Designing a minibinder against a cupin domain protein

The target is a cupin domain-containing protein from a Chloroflexota bacterium, and the sequence shown may be just one domain of it.

Target sequence: MAEKKKSATKLRPVEGQVHEFPVLGEMTGLLQRVRANKSKRTESSLLKTGPFRITVVALDTGGQLQDHAVDGPFTVQCLLGRVALSIGGREHRLTTGDVLVAEAAMPHDISAEEASVLLVTVAAAGP

The starting binder is a helical protein of 82 residues: LTASERRVARFTEIVAGLSDRVSVDFLLQNYLDLVRKAPSRGDQARAVRQGLREADQVLTAAGKGHLIAEFRRRFLAQAAQL

Co-folded model of the target and the binder:
Amino acid sequence: MAEKKKSATKLRPVEGQVHEFPVLGEMTGLLQRVRANKSKRTESSLLKTGPFRITVVALDTGGQLQDHAVDGPFTVQCLLGRVALSIGGREHRLTTGDVLVAEAAMPHDISAEEASVLLVTVAAAGP
Amino acid sequence: LTASERRVARFTEIVAGLSDRVSVDFLLQNYLDLVRKAPSRGDQARAVRQGLREADQVLTAAGKGHLIAEFRRRFLAQAAQL
């Protein structure tokens, strides 16, 4: 059991206003799990409280993230792989390193053209 | 199992399920991270040698030996810039 540091696999409430996440470690674990998942999708929530929600999502080939209830501006960064993202009547292809930014809540669909990992950040909706 | 042996086994399983292009990207991200996080120049040199050895093992075991030359070239070029 790896225990040296507080690891992402033992997520705990994060204290304070500054957070650091070991995203590459999360990615590796998600890629292992998504291969066994019939939905071809798995995710890890890194931050749920405060002004942002931050999630890492793994999609195996053909996996989809559809019309997710995104209630604010958001970003999607492709950490690894290739996805097609449909938003506002247009299709965008993201490959490793690319970032898409939507400055408003917008319905969108994402489809993985090959095994992919996405970092999704959503600005929290106000009251 | 050692940390190296565990990593090789884990990365082999993952890489076997990836395309060729994504396999190289995955290994580069992970091994360059290990070099960057090494605490001294001597440890960085050791991490580079370990990355070369481990990636050979991973790619061979995953049936992707044809990617070894590309990985080595890109890994060494990028590690030199750290």

The site on the target has two parts. A helical stretch supplies L24, M27, T28, G29, L31, Q32 and R35. Beside it lie the strand residues L79, L80 and R82 and the loop residues G81, T96, E114 and A115. The binder faces this surface with its first two helices and the loop between them.

Every structure here, and every gain, loss or lack of change, is a computational estimate rather than a measurement. Each design is made from the running best and compared with it. Substitutions are always in the binder, and the target's residues are marked as the target's.

1. What happens with I14L+R21H+F26V, spread over the first two helices? The design scores far below the start and has no reliable pose. In the start, I14 rests against the target's T28, L31 and Q32, F26 against its M27, L31 and L80, and R21 forms a salt bridge with its E114. Leucine changes the shape of one hydrophobic contact, valine shrinks another, and histidine is shorter than arginine and mostly uncharged. Any of these could be costly.

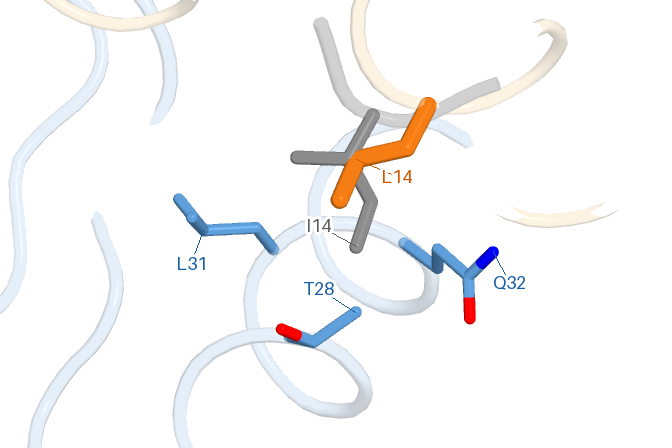
I14L, with the old side chain in gray, the new one in orange and the target's T28, L31 and Q32 in blue. These views use one predicted model apiece and draw its polar contacts as dashes; the text follows the consensus of the predictions, so the two can differ.

2. How does G17E+V22Y+N30V fare? It is predicted to impair binding severely, and the model cannot place the binder with confidence. G17 only grazes the target's R35, and N30 its L24, M27 and T28, while V22 sits against its L80 and E114. Tyrosine may be too bulky for the space that valine fills, though the other substitutions could also be responsible.

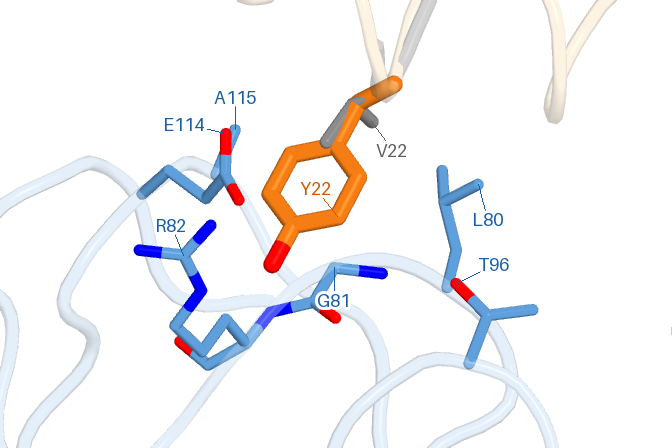
V22Y laid onto the earlier design's pose, near the target's L80, G81, R82 and E114.

3. What about E13R in helix 1, together with D25E+F26A in helix 2? This design falls far below the start, with no dependable pose. E13 lies at the fringe of the target's Q32 and R35, so arginine here could bring like charges together. D25 hydrogen bonds to the target's T96, and glutamate keeps the same acidic group. Alanine removes the entire ring of F26, plausibly leaving a hydrophobic patch uncovered.

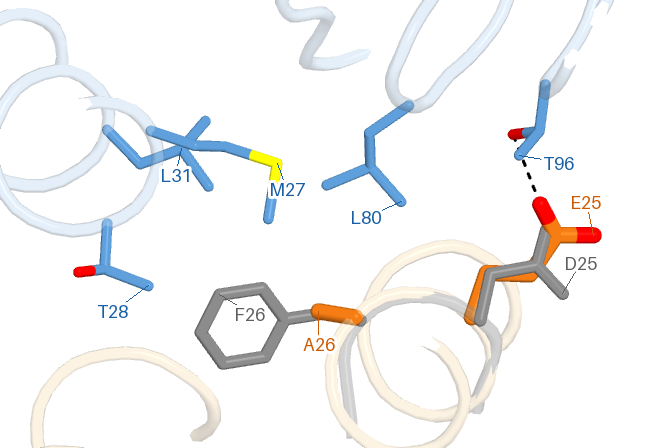
F26A and D25E, with the target's M27, T28, L31, L80 and T96.

4. Where does R21Y+Q29S, both in helix 2, leave the design? A large loss of binding is predicted, and the pose is uncertain. Tyrosine cannot make the salt bridge from position 21 to the target's E114, although it does remove a positive charge near the target's R82. Serine is probably too short to reach the backbone of the target's L79, to which Q29 hydrogen bonds. The start remains the running best.

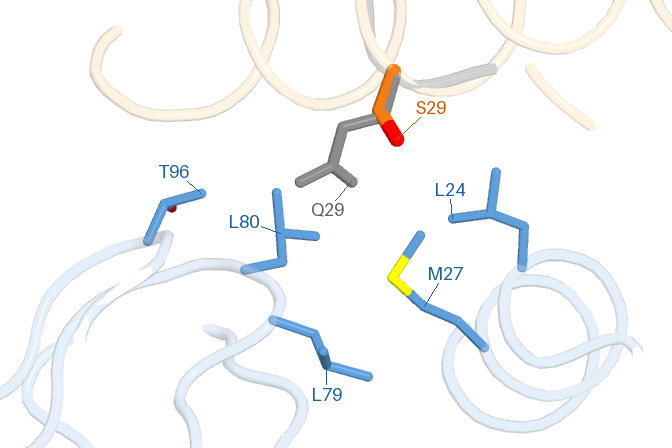
Q29S laid onto the earlier design's pose, with the target's L24, M27, L79 and L80.

5. What does R10Q+D25E+Q29L do across the two helices? It is predicted to improve binding and becomes the running best. Q10 keeps the packing that arginine had on the target's T28 and Q32, and adds a hydrogen bond to that Q32. The longer E25 retains the hydrogen bond to the target's T96 and also packs against it. L29 gives up the backbone bond and lightly brushes the target's L24, M27, L79 and L80, a greasy neighborhood that may suit leucine. The gain belongs to the set, and all three substitutions are carried forward.

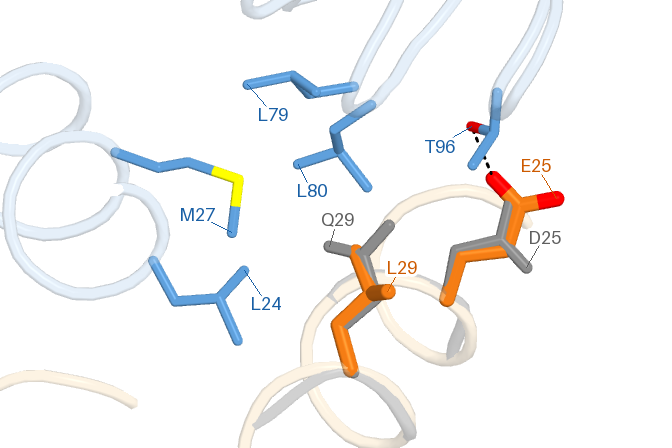
Q29L and D25E, with the target's L24, M27, L79, L80 and T96.

6. How does Q10K+L18I+F26L compare? It scores far below the running best and yields no trustworthy pose. Lysine replaces the amide that bonds to the target's Q32, and isoleucine alters a loop residue that hardly meets the target's A115. Leucine keeps position 26 hydrophobic but lacks the broad face of a ring, which may be needed to span the target's M27, L31 and L80.

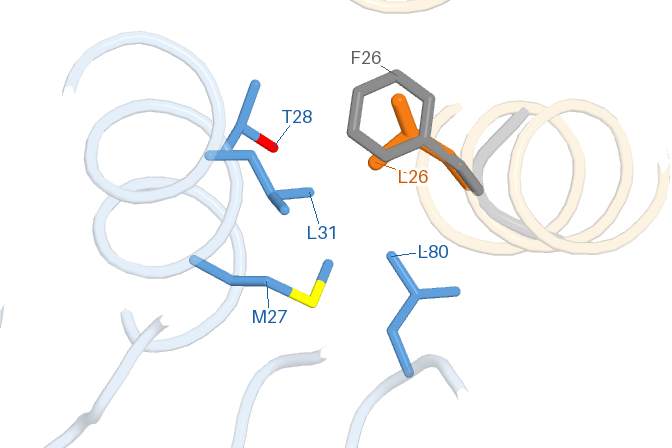
F26L, with the target's M27, T28, L31 and L80.

7. What follows from I14Y+F26H, which puts a new ring on each helix? Predicted binding drops sharply, and no pose is well defined. Both original side chains contact the target's L31. Tyrosine is much larger than isoleucine, and histidine is smaller and more polar than phenylalanine, so this part of the interface probably depends on both size and hydrophobic character.

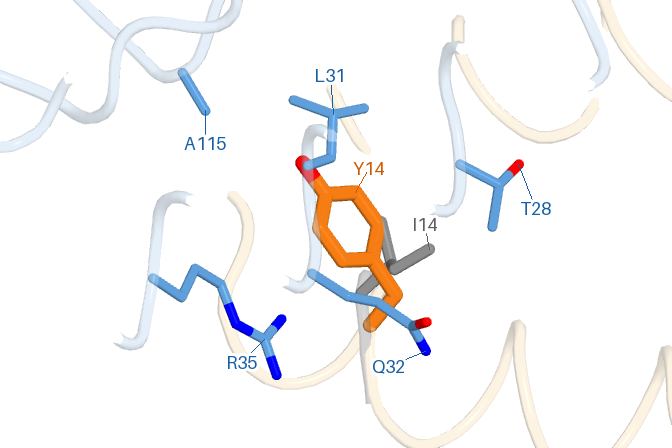
I14Y, with the target's T28, L31, Q32 and R35.

8. What is the effect of Q10I+V22L+F26V, where every new side chain is aliphatic? The result is far below the running best. I10 cannot hydrogen bond through its side chain and only skims the target's T28 and Q32. V26 still meets the target's L80 but loses its M27 and L31. L22 extends its packing to the target's G81 and A115, yet the nearby bond from binder S19 to target E114 disappears. Wider contact at one position does not appear to offset these losses.

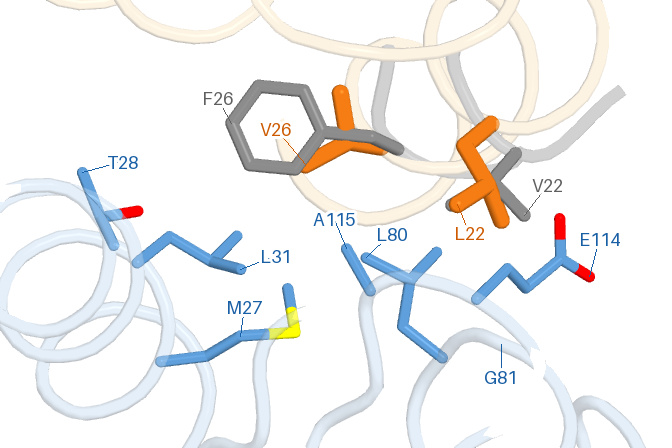
V22L and F26V, with the target's M27, L31, L80, G81, E114 and A115.

9. How does the binder take S19N in the loop and D33Y in helix 2? The pair is predicted to impair binding greatly. N19 still hydrogen bonds to the target's E114, and Y33 packs on the target's L24 as aspartate did. The contacts do not explain this result.

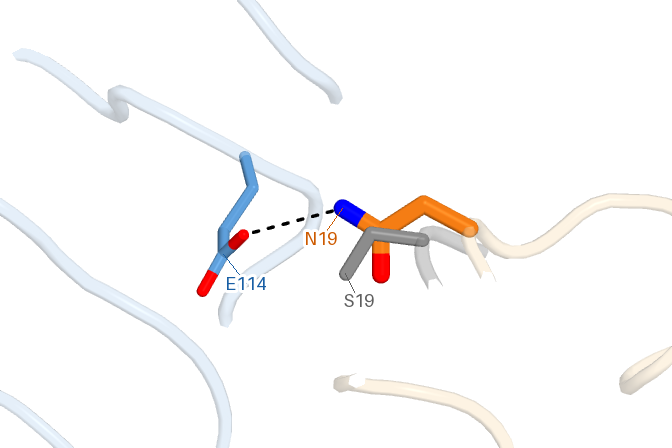
S19N, with the target's E114.

10. What comes of E13M+E25K, which replaces two acidic residues? It scores far below the running best. In that design E13 hydrogen bonds to the target's Q32 and has a backbone hydrogen bond with its R35. Methionine keeps only the backbone bond. K25 loses both the hydrogen bond and the packing at the target's T96. A carboxylate accepts hydrogen bonds well and lysine cannot, so the loss may reflect missing acceptors at either position.

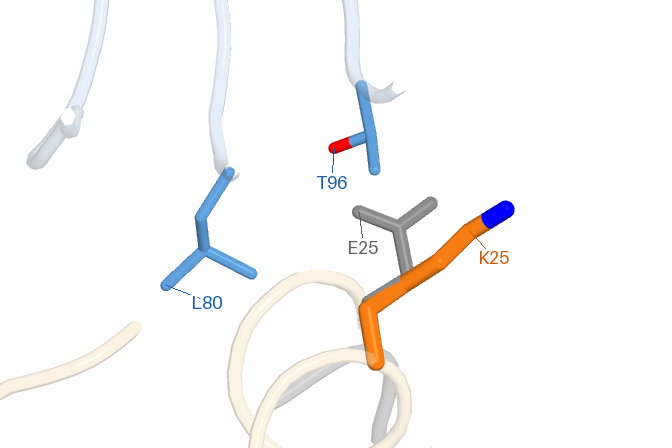
E25K, with the target's L80 and T96.

11. And E13Y+G17D+S19Y, at the end of helix 1 and in the loop? A steep fall in binding is predicted, with no credible pose. Tyrosines replace the side chains that bond to the target's Q32 and E114, and aspartate adds bulk and charge beside its R35. Crowding around the loop is one possible cause, but without a pose it remains a guess.

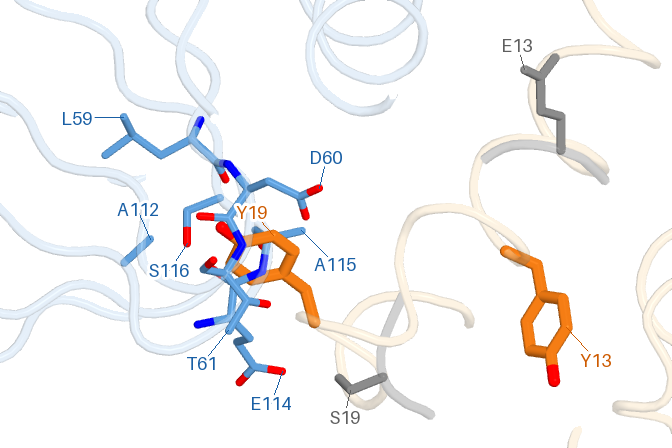
S19Y and E13Y laid onto the earlier design's pose, with the target's L59, D60, T61, A112, E114, A115 and S116.

12. What do the three rings of Q10H+R21Y+F26W bring? The design lands far below the running best. H10 packs on the target's Q32 without bonding to it. Y21 trades the salt bridge for packing on the target's G81, R82 and E114 and a hydrogen bond to its T96, while binder E25 loses its own bond there. W26 gains the target's T28 but loses M27. Binder E13 also loses its bond to target Q32, and binder I14 its packing on target L31, suggesting that the larger groups displace their neighbors.

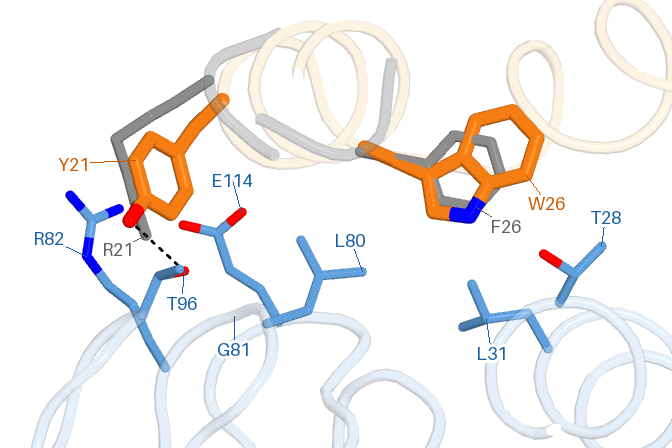
R21Y and F26W, with the target's T28, L31, L80, G81, R82, T96 and E114.

13. How does G17A+R21L+E25D turn out? It scores below the running best. A17 now packs on the target's R35, binder E13 gains a salt bridge to the same arginine, and D25 keeps both kinds of contact with the target's T96. L21, however, makes no lasting contact with the target. Losing the salt bridge to the target's E114 is the likeliest cost, consistent with the other replacements of R21, though none is tested alone.

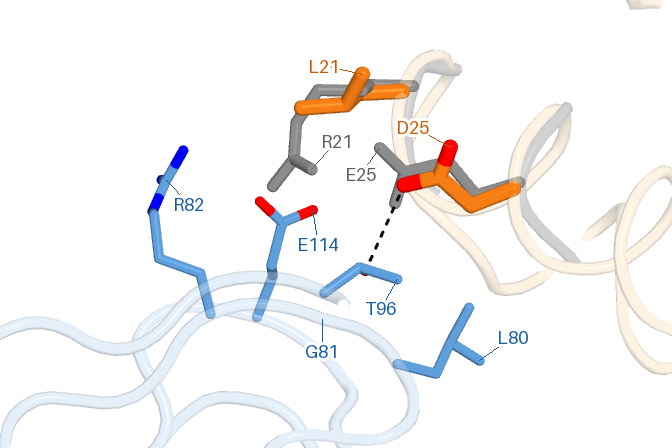
E25D and R21L, with the target's L80, R82, T96 and E114.

14. What happens with N30L in helix 2 and Q81R in helix 4? This design scores above the running best and takes its place, so both substitutions are kept. Where asparagine only grazed the surface, L30 packs on the target's M27 and T28, and binder Q10 gains a hydrogen bond to that T28. Binder position 81 has no persistent contact before or after. Leucine, which suits helices and nonpolar neighbors, is the more evident explanation, but an indirect effect of R81 is possible. Valine at position 30 in design 2 is shorter, less suited to a helix and came with other changes.

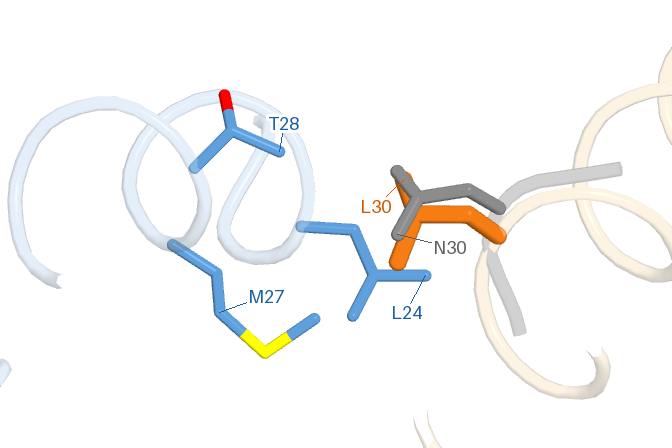
N30L, with the target's L24, M27 and T28.

15. What does F11Q+I14A do to helix 1? It is predicted to impair binding. F11 packed on the target's T28, and I14 on its T28, L31 and Q32, but the replacements are only just in touch with these residues. Binder Q10, though unchanged, loses its hydrogen bonds and its packing. The hydrophobic pair may hold the helix where Q10 can reach its partners.

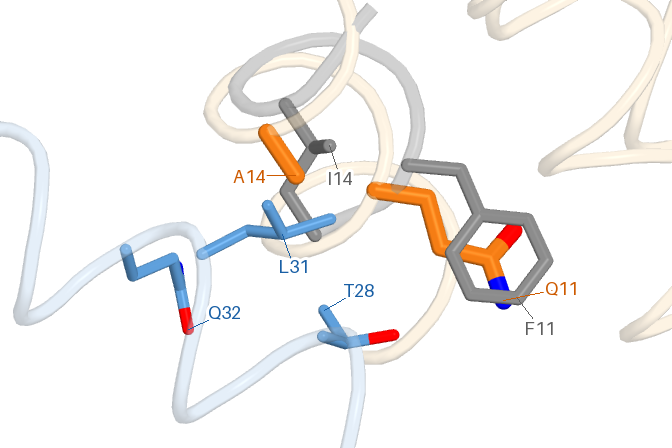
I14A and F11Q, with the target's T28, L31 and Q32.

16. How does Q10N+F11Y+E25M perform? It scores far below the running best. The shorter N10 loses the bonds to the target's T28 and Q32, and Y11 retains only faint contact with that T28. M25 packs on the target's T96 without a hydrogen bond, and binder E13 loses its bond to target Q32. Keeping an amide or a ring seems insufficient when reach or polarity changes.

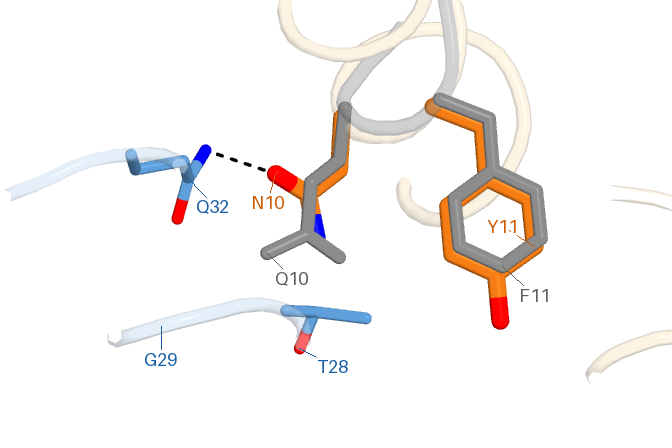
Q10N and F11Y, with the target's T28, G29 and Q32.

The overall best is design 14, carrying R10Q+D25E+Q29L+N30L+Q81R. It scores far above the start, and its interface is predicted with confidence.

Final sequence: LTASERRVAQFTEIVAGLSDRVSVEFLLLLYLDLVRKAPSRGDQARAVRQGLREADQVLTAAGKGHLIAEFRRRFLAQAARL

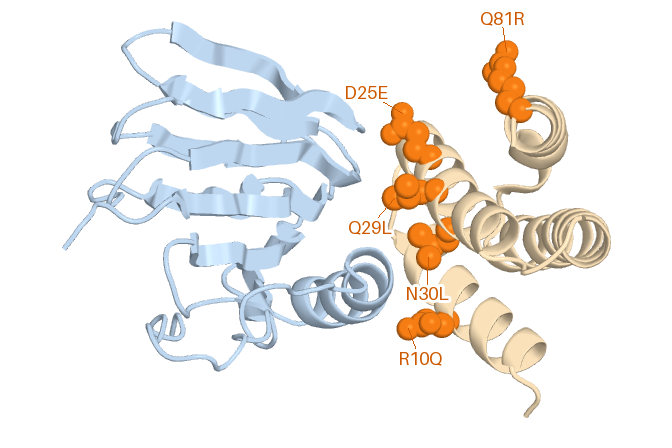
The final complex, with the target in pale blue, the binder in pale orange and the side chains that differ from the start as orange spheres.

On this target, the predictions favor a hydrophobic center bordered by polar contacts, although every design changes several positions and single preferences are inferred. F26 spans the target's M27, T28, L31 and L80, and every design that replaces it scores far lower. Around it, F11 and I14 cover the target's helix, V22 sits on its L80 and E114, and leucines at 29 and 30 meet its M27 from either side of the patch formed with L24 and T28. D33 also rests on the target's L24.

At the border, the predictions favor glutamine at 10 for the target's T28 and Q32, glutamate at 13 for its Q32, and an acidic side chain at 25 for its T96. Serine at 19 and arginine at 21 engage the target's E114, even though that arginine lies near the target's R82. They weigh against resizing the central hydrophobic residues, putting bulky rings at 10, 19, 21 or 22, and giving up these hydrogen bonds or the salt bridge for extra packing.